The target is the bacterial [ribosomal protein bS18]-alanine N-acetyltransferase.

Target sequence: MSPLDINEVLKIEDESFPKPWAASLFEKELKNPFSLSFVARLNKKDSSKLIGYIVIWLVAEEAHILNIAVHPDYRRKGIGKRLIKFIMDFLLNKSTRAVYLEVRDSNTAAQKLYRGFGFREIGIRKGYYSDNKEDAVVMGFEMNITQNLKLKSQK

Starting minibinder: DEDEIEKAMKELAKHARGMSKKELEKAIEKIKKRAKKLGLDDPYHDRMLRLIKKAKDNEEVLNQIAKAF

Predicted starting complex, target first:
Amino acid sequence: MSPLDINEVLKIEDESFPKPWAASLFEKELKNPFSLSFVARLNKKDSSKLIGYIVIWLVAEEAHILNIAVHPDYRRKGIGKRLIKFIMDFLLNKSTRAVYLEVRDSNTAAQKLYRGFGFREIGIRKGYYSDNKEDAVVMGFEMNITQNLKLKSQK
Amino acid sequence: DEDEIEKAMKELAKHARGMSKKELEKAIEKIKKRAKKLGLDDPYHDRMLRLIKKAKDNEEVLNQIAKAF
């Protein structure tokens, strides 16, 4: 993600969340030394369309998924799954020990998607989302750092 | 306002290593109460405070957090 992506990101953000991030928060994350943000683009002959994005923190051998969204017109086409797979593969190369996220209790589709990657529910944060006092499900995935090092050496 | 909370979190990150665990928890709760009054008790700020608490003894991580503000 670059500063030039932010306007397209904000359009998706506003259509994706009850309490969307402001432009200033995305701009701050671009300057944050432990924040990594990625965009998915659909390239055509004379155009490029931003169709999804993901923002993570990578710090102390842990990753945190902060924000993930897919353009409304491209949902239910596996773009969200591809974004998560990209991040999980990226984190394998970073010696990451674990990946964590929060998700709304009502967001059963996202919870099912994360469970498909092997994420497990590890806790609940009561009344976490201030807009409707909805609980957050905390999900985690433990990565096998020893297995990853062995795989790299064996080719 | 948002600058007040983020300035407080930056200062907390700078000094967290020198605090006891109990002192750090009390300082975090003070910031949480102030953030709630300002409508800044959102997931982003909560996760940053959790990161500061978890990284208490990790000088490199605390320095990165302070630079984020």

Every structure and binding effect described here is computed rather than measured.

Q: What happens when the binder's third helix takes two substitutions, Pro43 to Glu and Arg47 to Asp?

A: The variant is predicted to bind better and becomes the baseline. Glu43 keeps proline's packing against target Tyr128 and Tyr129 and adds hydrogen bonding to Ser130, including its backbone. Asp47 gives up arginine's bonds to target His64 and Glu102 and sits near the latter's like charge, but it hydrogen-bonds to Tyr128 and removes a positive charge beside Arg125. Either substitution could account for the gain.

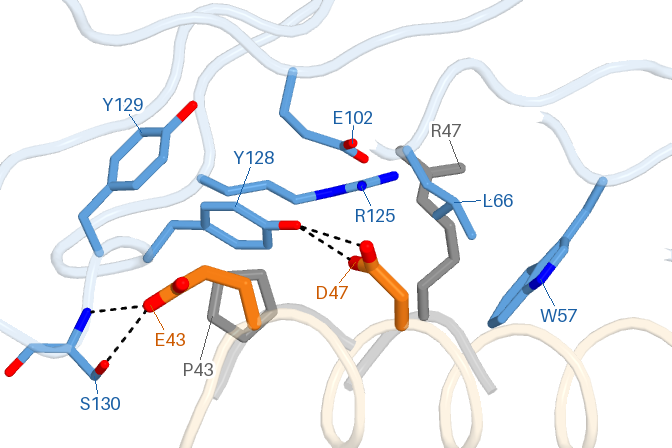
Pro43 to Glu and Arg47 to Asp, with old side chains gray, new ones orange, and target residues including Glu102, Tyr128 and Ser130 blue. Each close-up shows one of several predicted models, with close polar atoms joined by dashes; the discussion ignores those that don't recur across predictions.

Q: How does Phe69 to Asn, at the binder's C-terminus, fare?

A: It is predicted to weaken binding greatly. Phe69 has no lasting target contact, and Asn69 only grazes target Lys31. The cost may be indirect: binder Asp41 loses a salt bridge to target Lys133, and binder Gln64 leaves target Phe34.

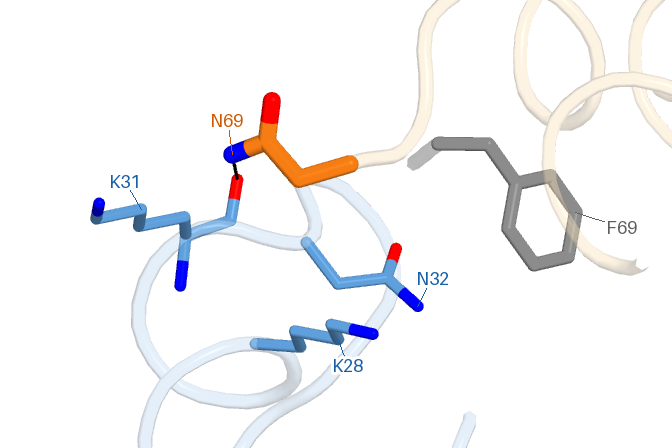
Phe69 to Asn, with target Lys28, Lys31 and Asn32.

Q: What about Arg50 to Lys in the binder's third helix?

A: The predicted effect is negative. Arg50 lies against target Arg125 despite their like charges. Lysine keeps the repulsion but loses the packing, and new salt bridges from binder Asp46 and Asp47 to that arginine apparently do not compensate.

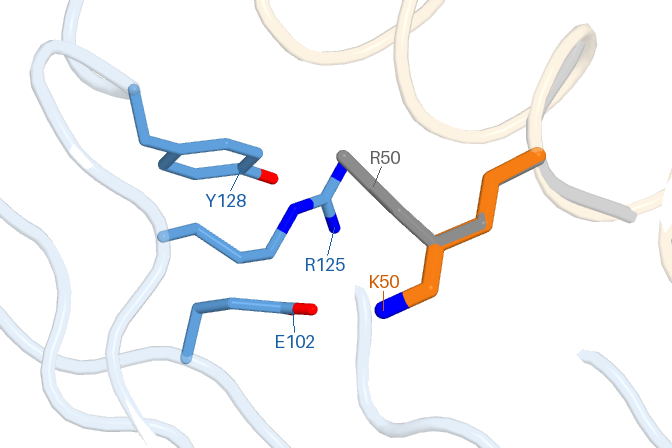
Arg50 to Lys, with target Glu102, Arg125 and Tyr128.

Q: What does changing binder Glu43 to Asp do?

A: It is predicted to destabilize the complex severely. Asp43 still meets target Tyr128 and gains a hydrogen bond to Trp21, but loses Tyr129 and Ser130. With the charge unchanged, the shorter reach is the likely cause.

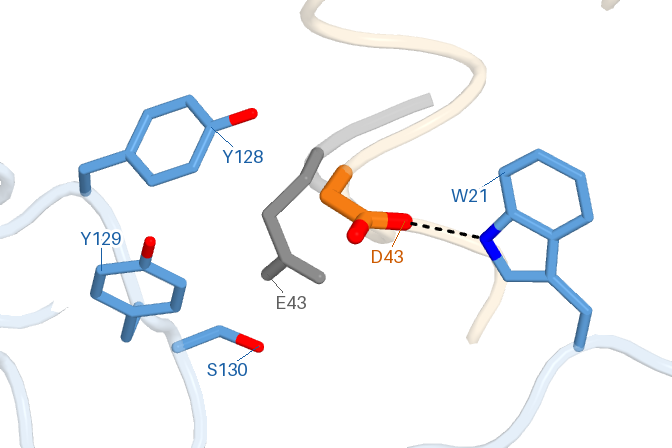
Glu43 to Asp, with target Trp21, Tyr128, Tyr129 and Ser130.

Q: How does the binder respond to Glu43 to Asn with Tyr44 to Ile?

A: It is predicted to bind far worse. In the baseline, Tyr44 nestles among target Trp21, Leu25 and Trp57 and hydrogen-bonds to Glu29. Isoleucine has neither its ring nor its hydroxyl, but the variant cannot be placed reliably on the target, and neither substitution can be blamed alone.

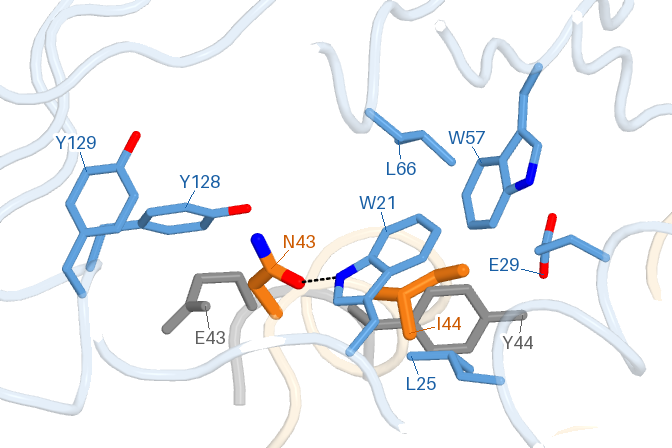
Glu43 to Asn and Tyr44 to Ile, with target Trp21, Glu29, Trp57 and Tyr128.

Q: And to Tyr44 to Asn with Arg50 to Asp?

A: The pair is predicted to be highly damaging. No dependable binding arrangement emerges, so the new contacts are unknown. Removing the aromatic ring and the side chain that rests on target Arg125 could both contribute.

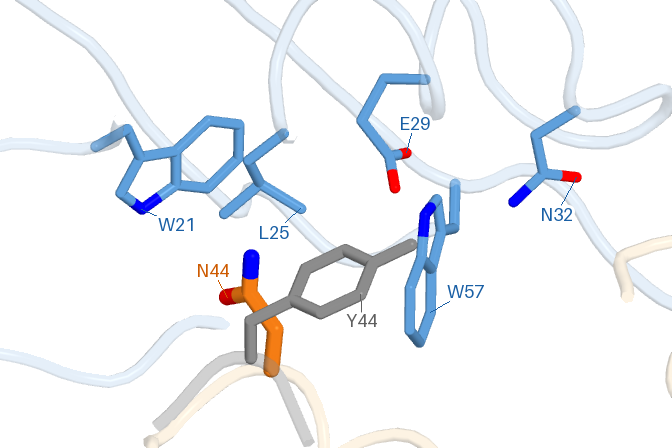
Tyr44 to Asn, with target Trp21, Leu25, Glu29 and Trp57.

Q: What follows from Gly39 to Asp, in a binder loop, plus Arg50 to Glu?

A: The predicted effect is strongly negative. Position 39 makes no sustained target contact either way, and Glu50 hardly reaches target Arg125 despite their opposite charges. Lost packing may be responsible, as may the loss of glycine's flexibility.

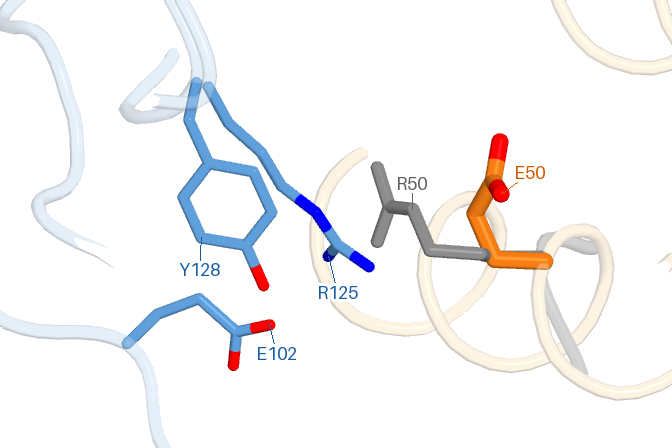
Arg50 to Glu, with target Glu102, Arg125 and Tyr128.

Q: How does Gln64 to Arg, in the binder's fourth helix, compare with the baseline?

A: This variant is predicted to bind worse. Both side chains lean on target Phe34, so the contacts do not explain the difference.

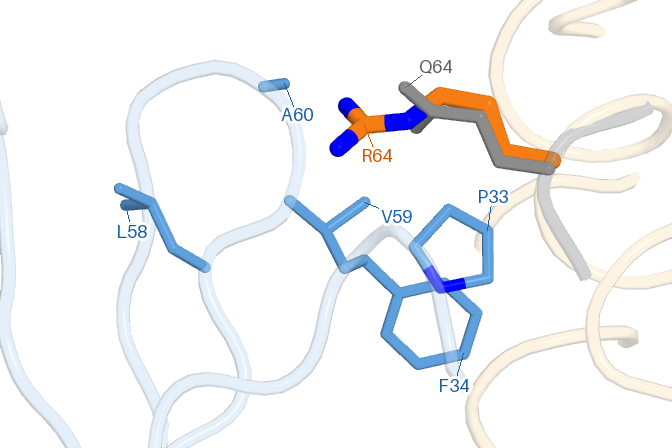
Gln64 to Arg, with target Pro33, Phe34 and Val59.

Q: What is the effect of Ala55 to His in the binder's third helix?

A: It is predicted to stabilize the complex, and His55 joins the baseline. Alanine has no persistent partner, whereas the larger histidine reaches target Val59, probably extending the buried surface.

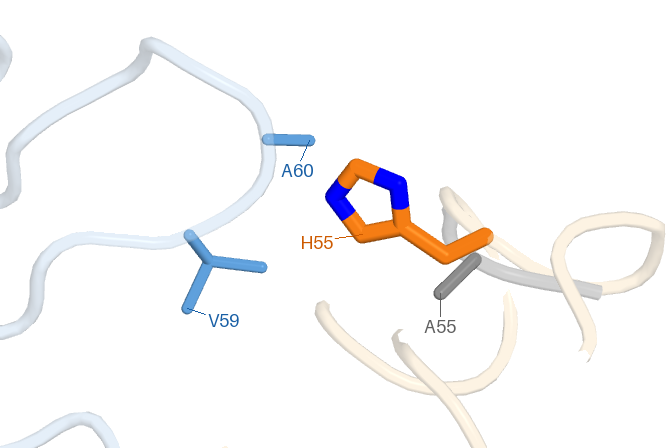
Ala55 to His, with target Val59 and Ala60.

Q: With His55 in the binder, how does Phe69 to Asn fare?

A: Here it is predicted to strengthen binding and is carried forward. The Asn69 amide now hydrogen-bonds to target Lys28, a plausible source of the gain. The earlier Asn69 variant differs only at position 55, so the prediction depends on context, though the contacts do not show how the two positions are linked.

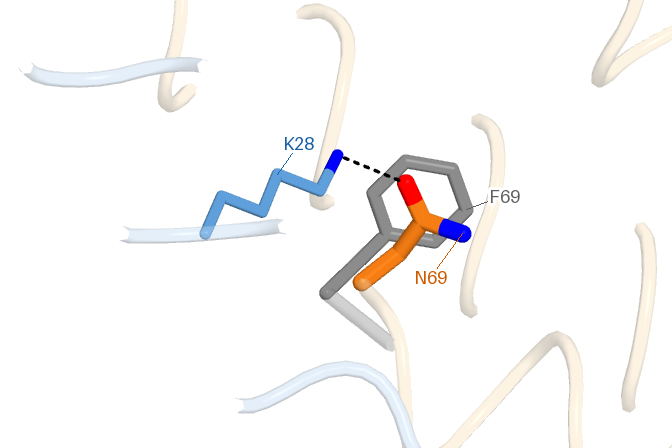
Phe69 to Asn, with target Lys28.

Q: What happens with Glu6 to Gln in the binder's first helix and Asp46 to Gly in its third?

A: Together they are predicted to be tolerated, with little change, and the baseline stays. Gln6 loses the salt bridge to target Lys28 but still lies against it, while Gly46 gives up only a faint contact with target Tyr128. A new hydrogen bond from binder Glu2 to target Ser24 may offset any loss.

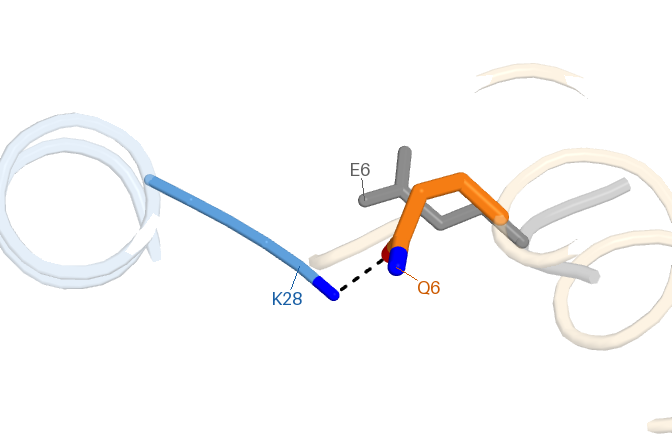
Glu6 to Gln, with target Lys28.

Q: What about Lys54 to Arg in the binder's third helix?

A: This substitution is predicted to weaken binding sharply. Lys54 forms a salt bridge with target Glu62. Arg54 instead skims target His64, Glu102 and Arg125, and the binder shifts position, suggesting that side-chain shape matters here as well as charge.

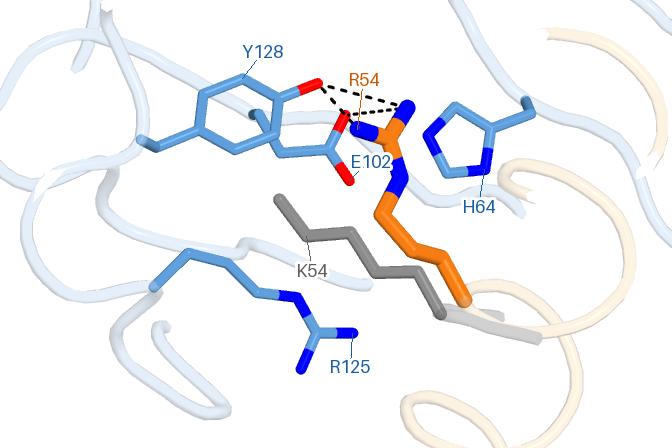
Lys54 to Arg, with the old binder overlaid on the new pose, beside target His64, Glu102 and Arg125.

Q: What does Asn69 to Ile do at the binder's tip?

A: The predicted effect is negative. Isoleucine's side chain cannot hydrogen-bond and only brushes target Lys28, which also loses its packing with binder Glu6 and Tyr44. In this baseline, a polar partner seems to suit that lysine better.

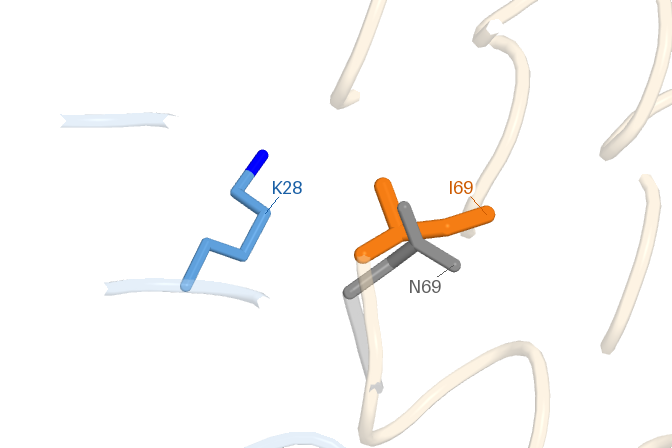
Asn69 to Ile, with target Lys28.

Q: How does the binder fare with loop residue Asp42 changed to Ile and Tyr44 to Trp?

A: It is predicted to bind much worse. Asp42 only lightly touches target Lys19 and Ser130, while Tyr44 is closely surrounded. Tryptophan may be too bulky and lacks the hydroxyl for target Glu29, but the variant's placement is uncertain and the two effects cannot be separated.

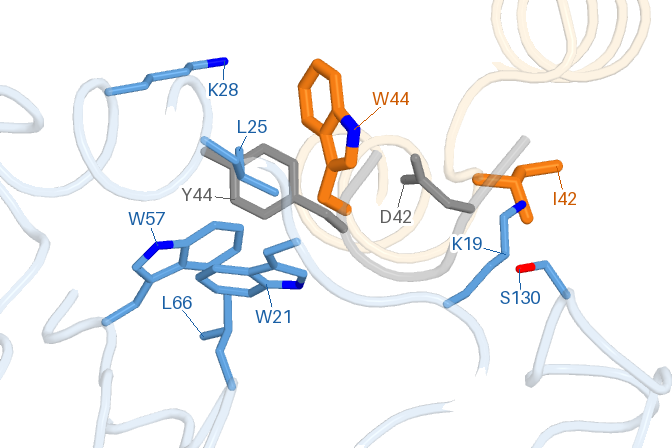
Asp42 to Ile and Tyr44 to Trp, overlaid on the earlier pose, with target Lys19, Trp21, Trp57 and Ser130.

Q: What results from Glu43 to Leu with Arg50 to Val in the binder?

A: The pair is predicted to destabilize the complex greatly. Leu43 still sits against target Tyr128 and Tyr129 but loses the hydrogen bonding to Ser130, and Val50 scarcely meets target Arg125. Both losses may matter.

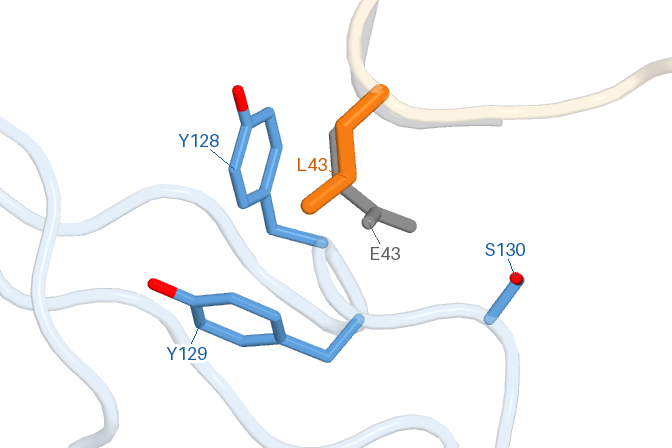
Glu43 to Leu, with target Tyr128, Tyr129 and Ser130.

Q: What does Lys67 to Glu do in the binder's fourth helix?

A: It is predicted to leave binding about the same, so the baseline keeps Lys67. Lysine only grazes target Pro33, while glutamate settles against it. Neither forms a salt bridge with the target, which may be why reversing the charge matters so little.

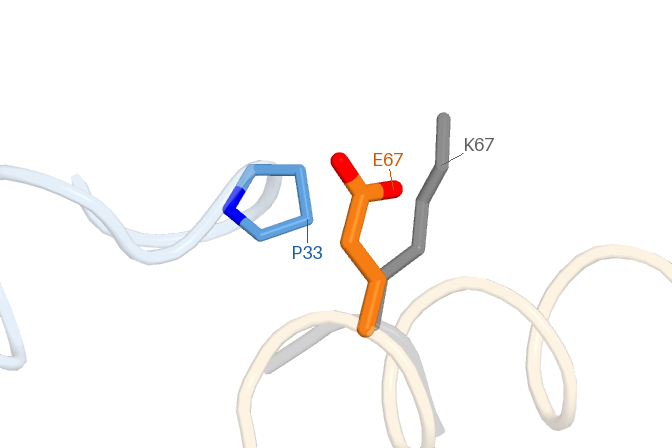
Lys67 to Glu, with target Pro33.

Q: What comes of binder Asp47 to Leu with Arg50 to Glu?

A: This combination is predicted to be very damaging. Leu47 fits against target Trp57, His64 and Leu66, and Glu50 gains a salt bridge to target Arg125. However, the hydrogen bonds from binder positions 47 and 43 to target Tyr128 and Ser130 disappear, and binder Leu51 leaves target Phe34. These losses appear to outweigh the gains.

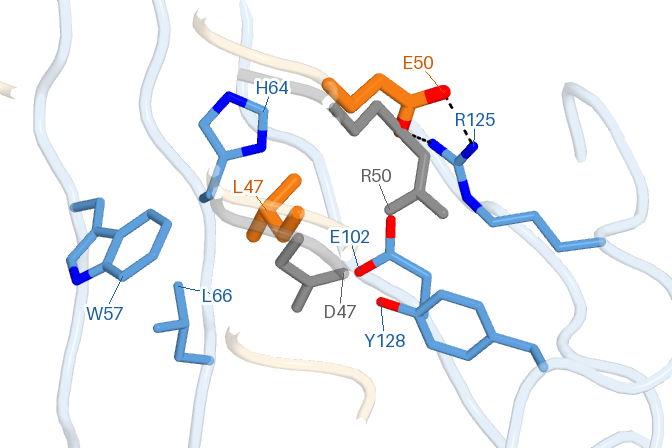
Asp47 to Leu and Arg50 to Glu, with target Trp57, His64, Leu66, Arg125 and Tyr128.

Q: How does Leu51 to Val, in the binder's third helix, compare with the baseline?

A: The variant is predicted to bind far worse. Leu51 spans a hydrophobic patch formed by target Phe34, Trp57 and Val59. Valine keeps the last two but loses Phe34, probably because it is too short. Binder Ala68 also parts from target Asn32 and Phe34, and binder Tyr44 from target Lys28.

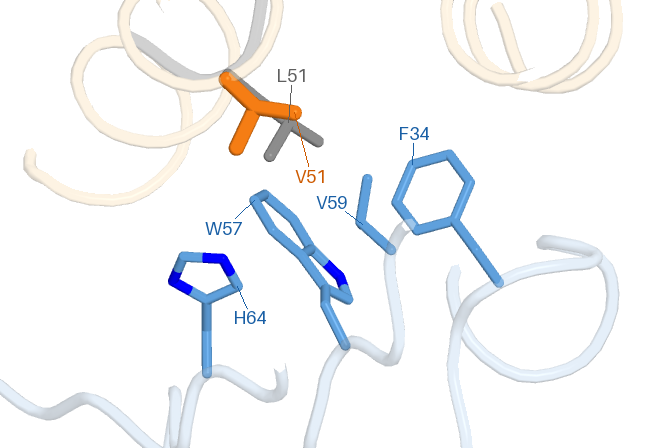
Leu51 to Val, with target Phe34, Trp57, Val59 and His64.

The best design overall carries Pro43 to Glu, Arg47 to Asp, Ala55 to His and Phe69 to Asn. It is predicted to bind far better than the starting minibinder, and its interface is modelled with confidence.

Final minibinder: DEDEIEKAMKELAKHARGMSKKELEKAIEKIKKRAKKLGLDDEYHDDMLRLIKKHKDNEEVLNQIAKAN

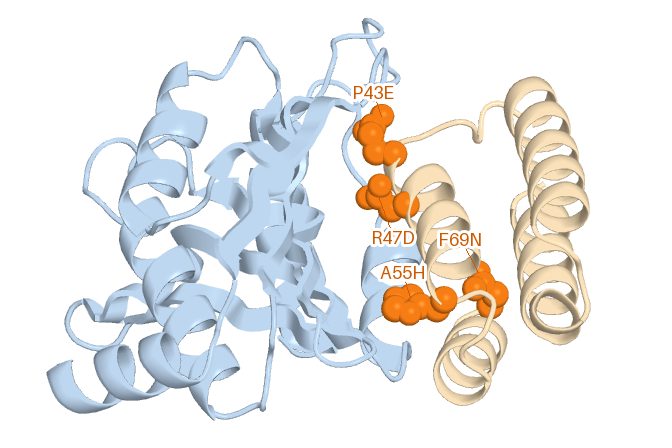
The whole final complex, with the target pale blue, the binder pale orange, and side chains that differ from the start as orange spheres.

The predictions favor a binder whose third helix carries most of the interface. Single substitutions give the clearest evidence, pointing to a glutamate at binder position 43 long enough to reach target Ser130, a leucine at 51 to span target Phe34, Trp57 and Val59, a lysine at 54 to pair with target Glu62, and an arginine at 50 to lie against target Arg125. Paired substitutions suggest, less firmly, a tyrosine at 44 for the pocket around target Trp21, Glu29 and Trp57, and an aspartate at 47 to hydrogen-bond to target Tyr128.

Around that core, the predictions favor binder His55 against target Val59, Gln64 rather than arginine on target Phe34 and, with His55 present, a polar Asn69 for target Lys28. Binder positions 6, 46 and 67 appear more forgiving. The changes predicted to be best avoided are shortening Glu43 or Leu51, replacing Tyr44, swapping lysine and arginine at 50 or 54, and gaining packing or a salt bridge at the cost of the hydrogen bonds to target Tyr128 and Ser130.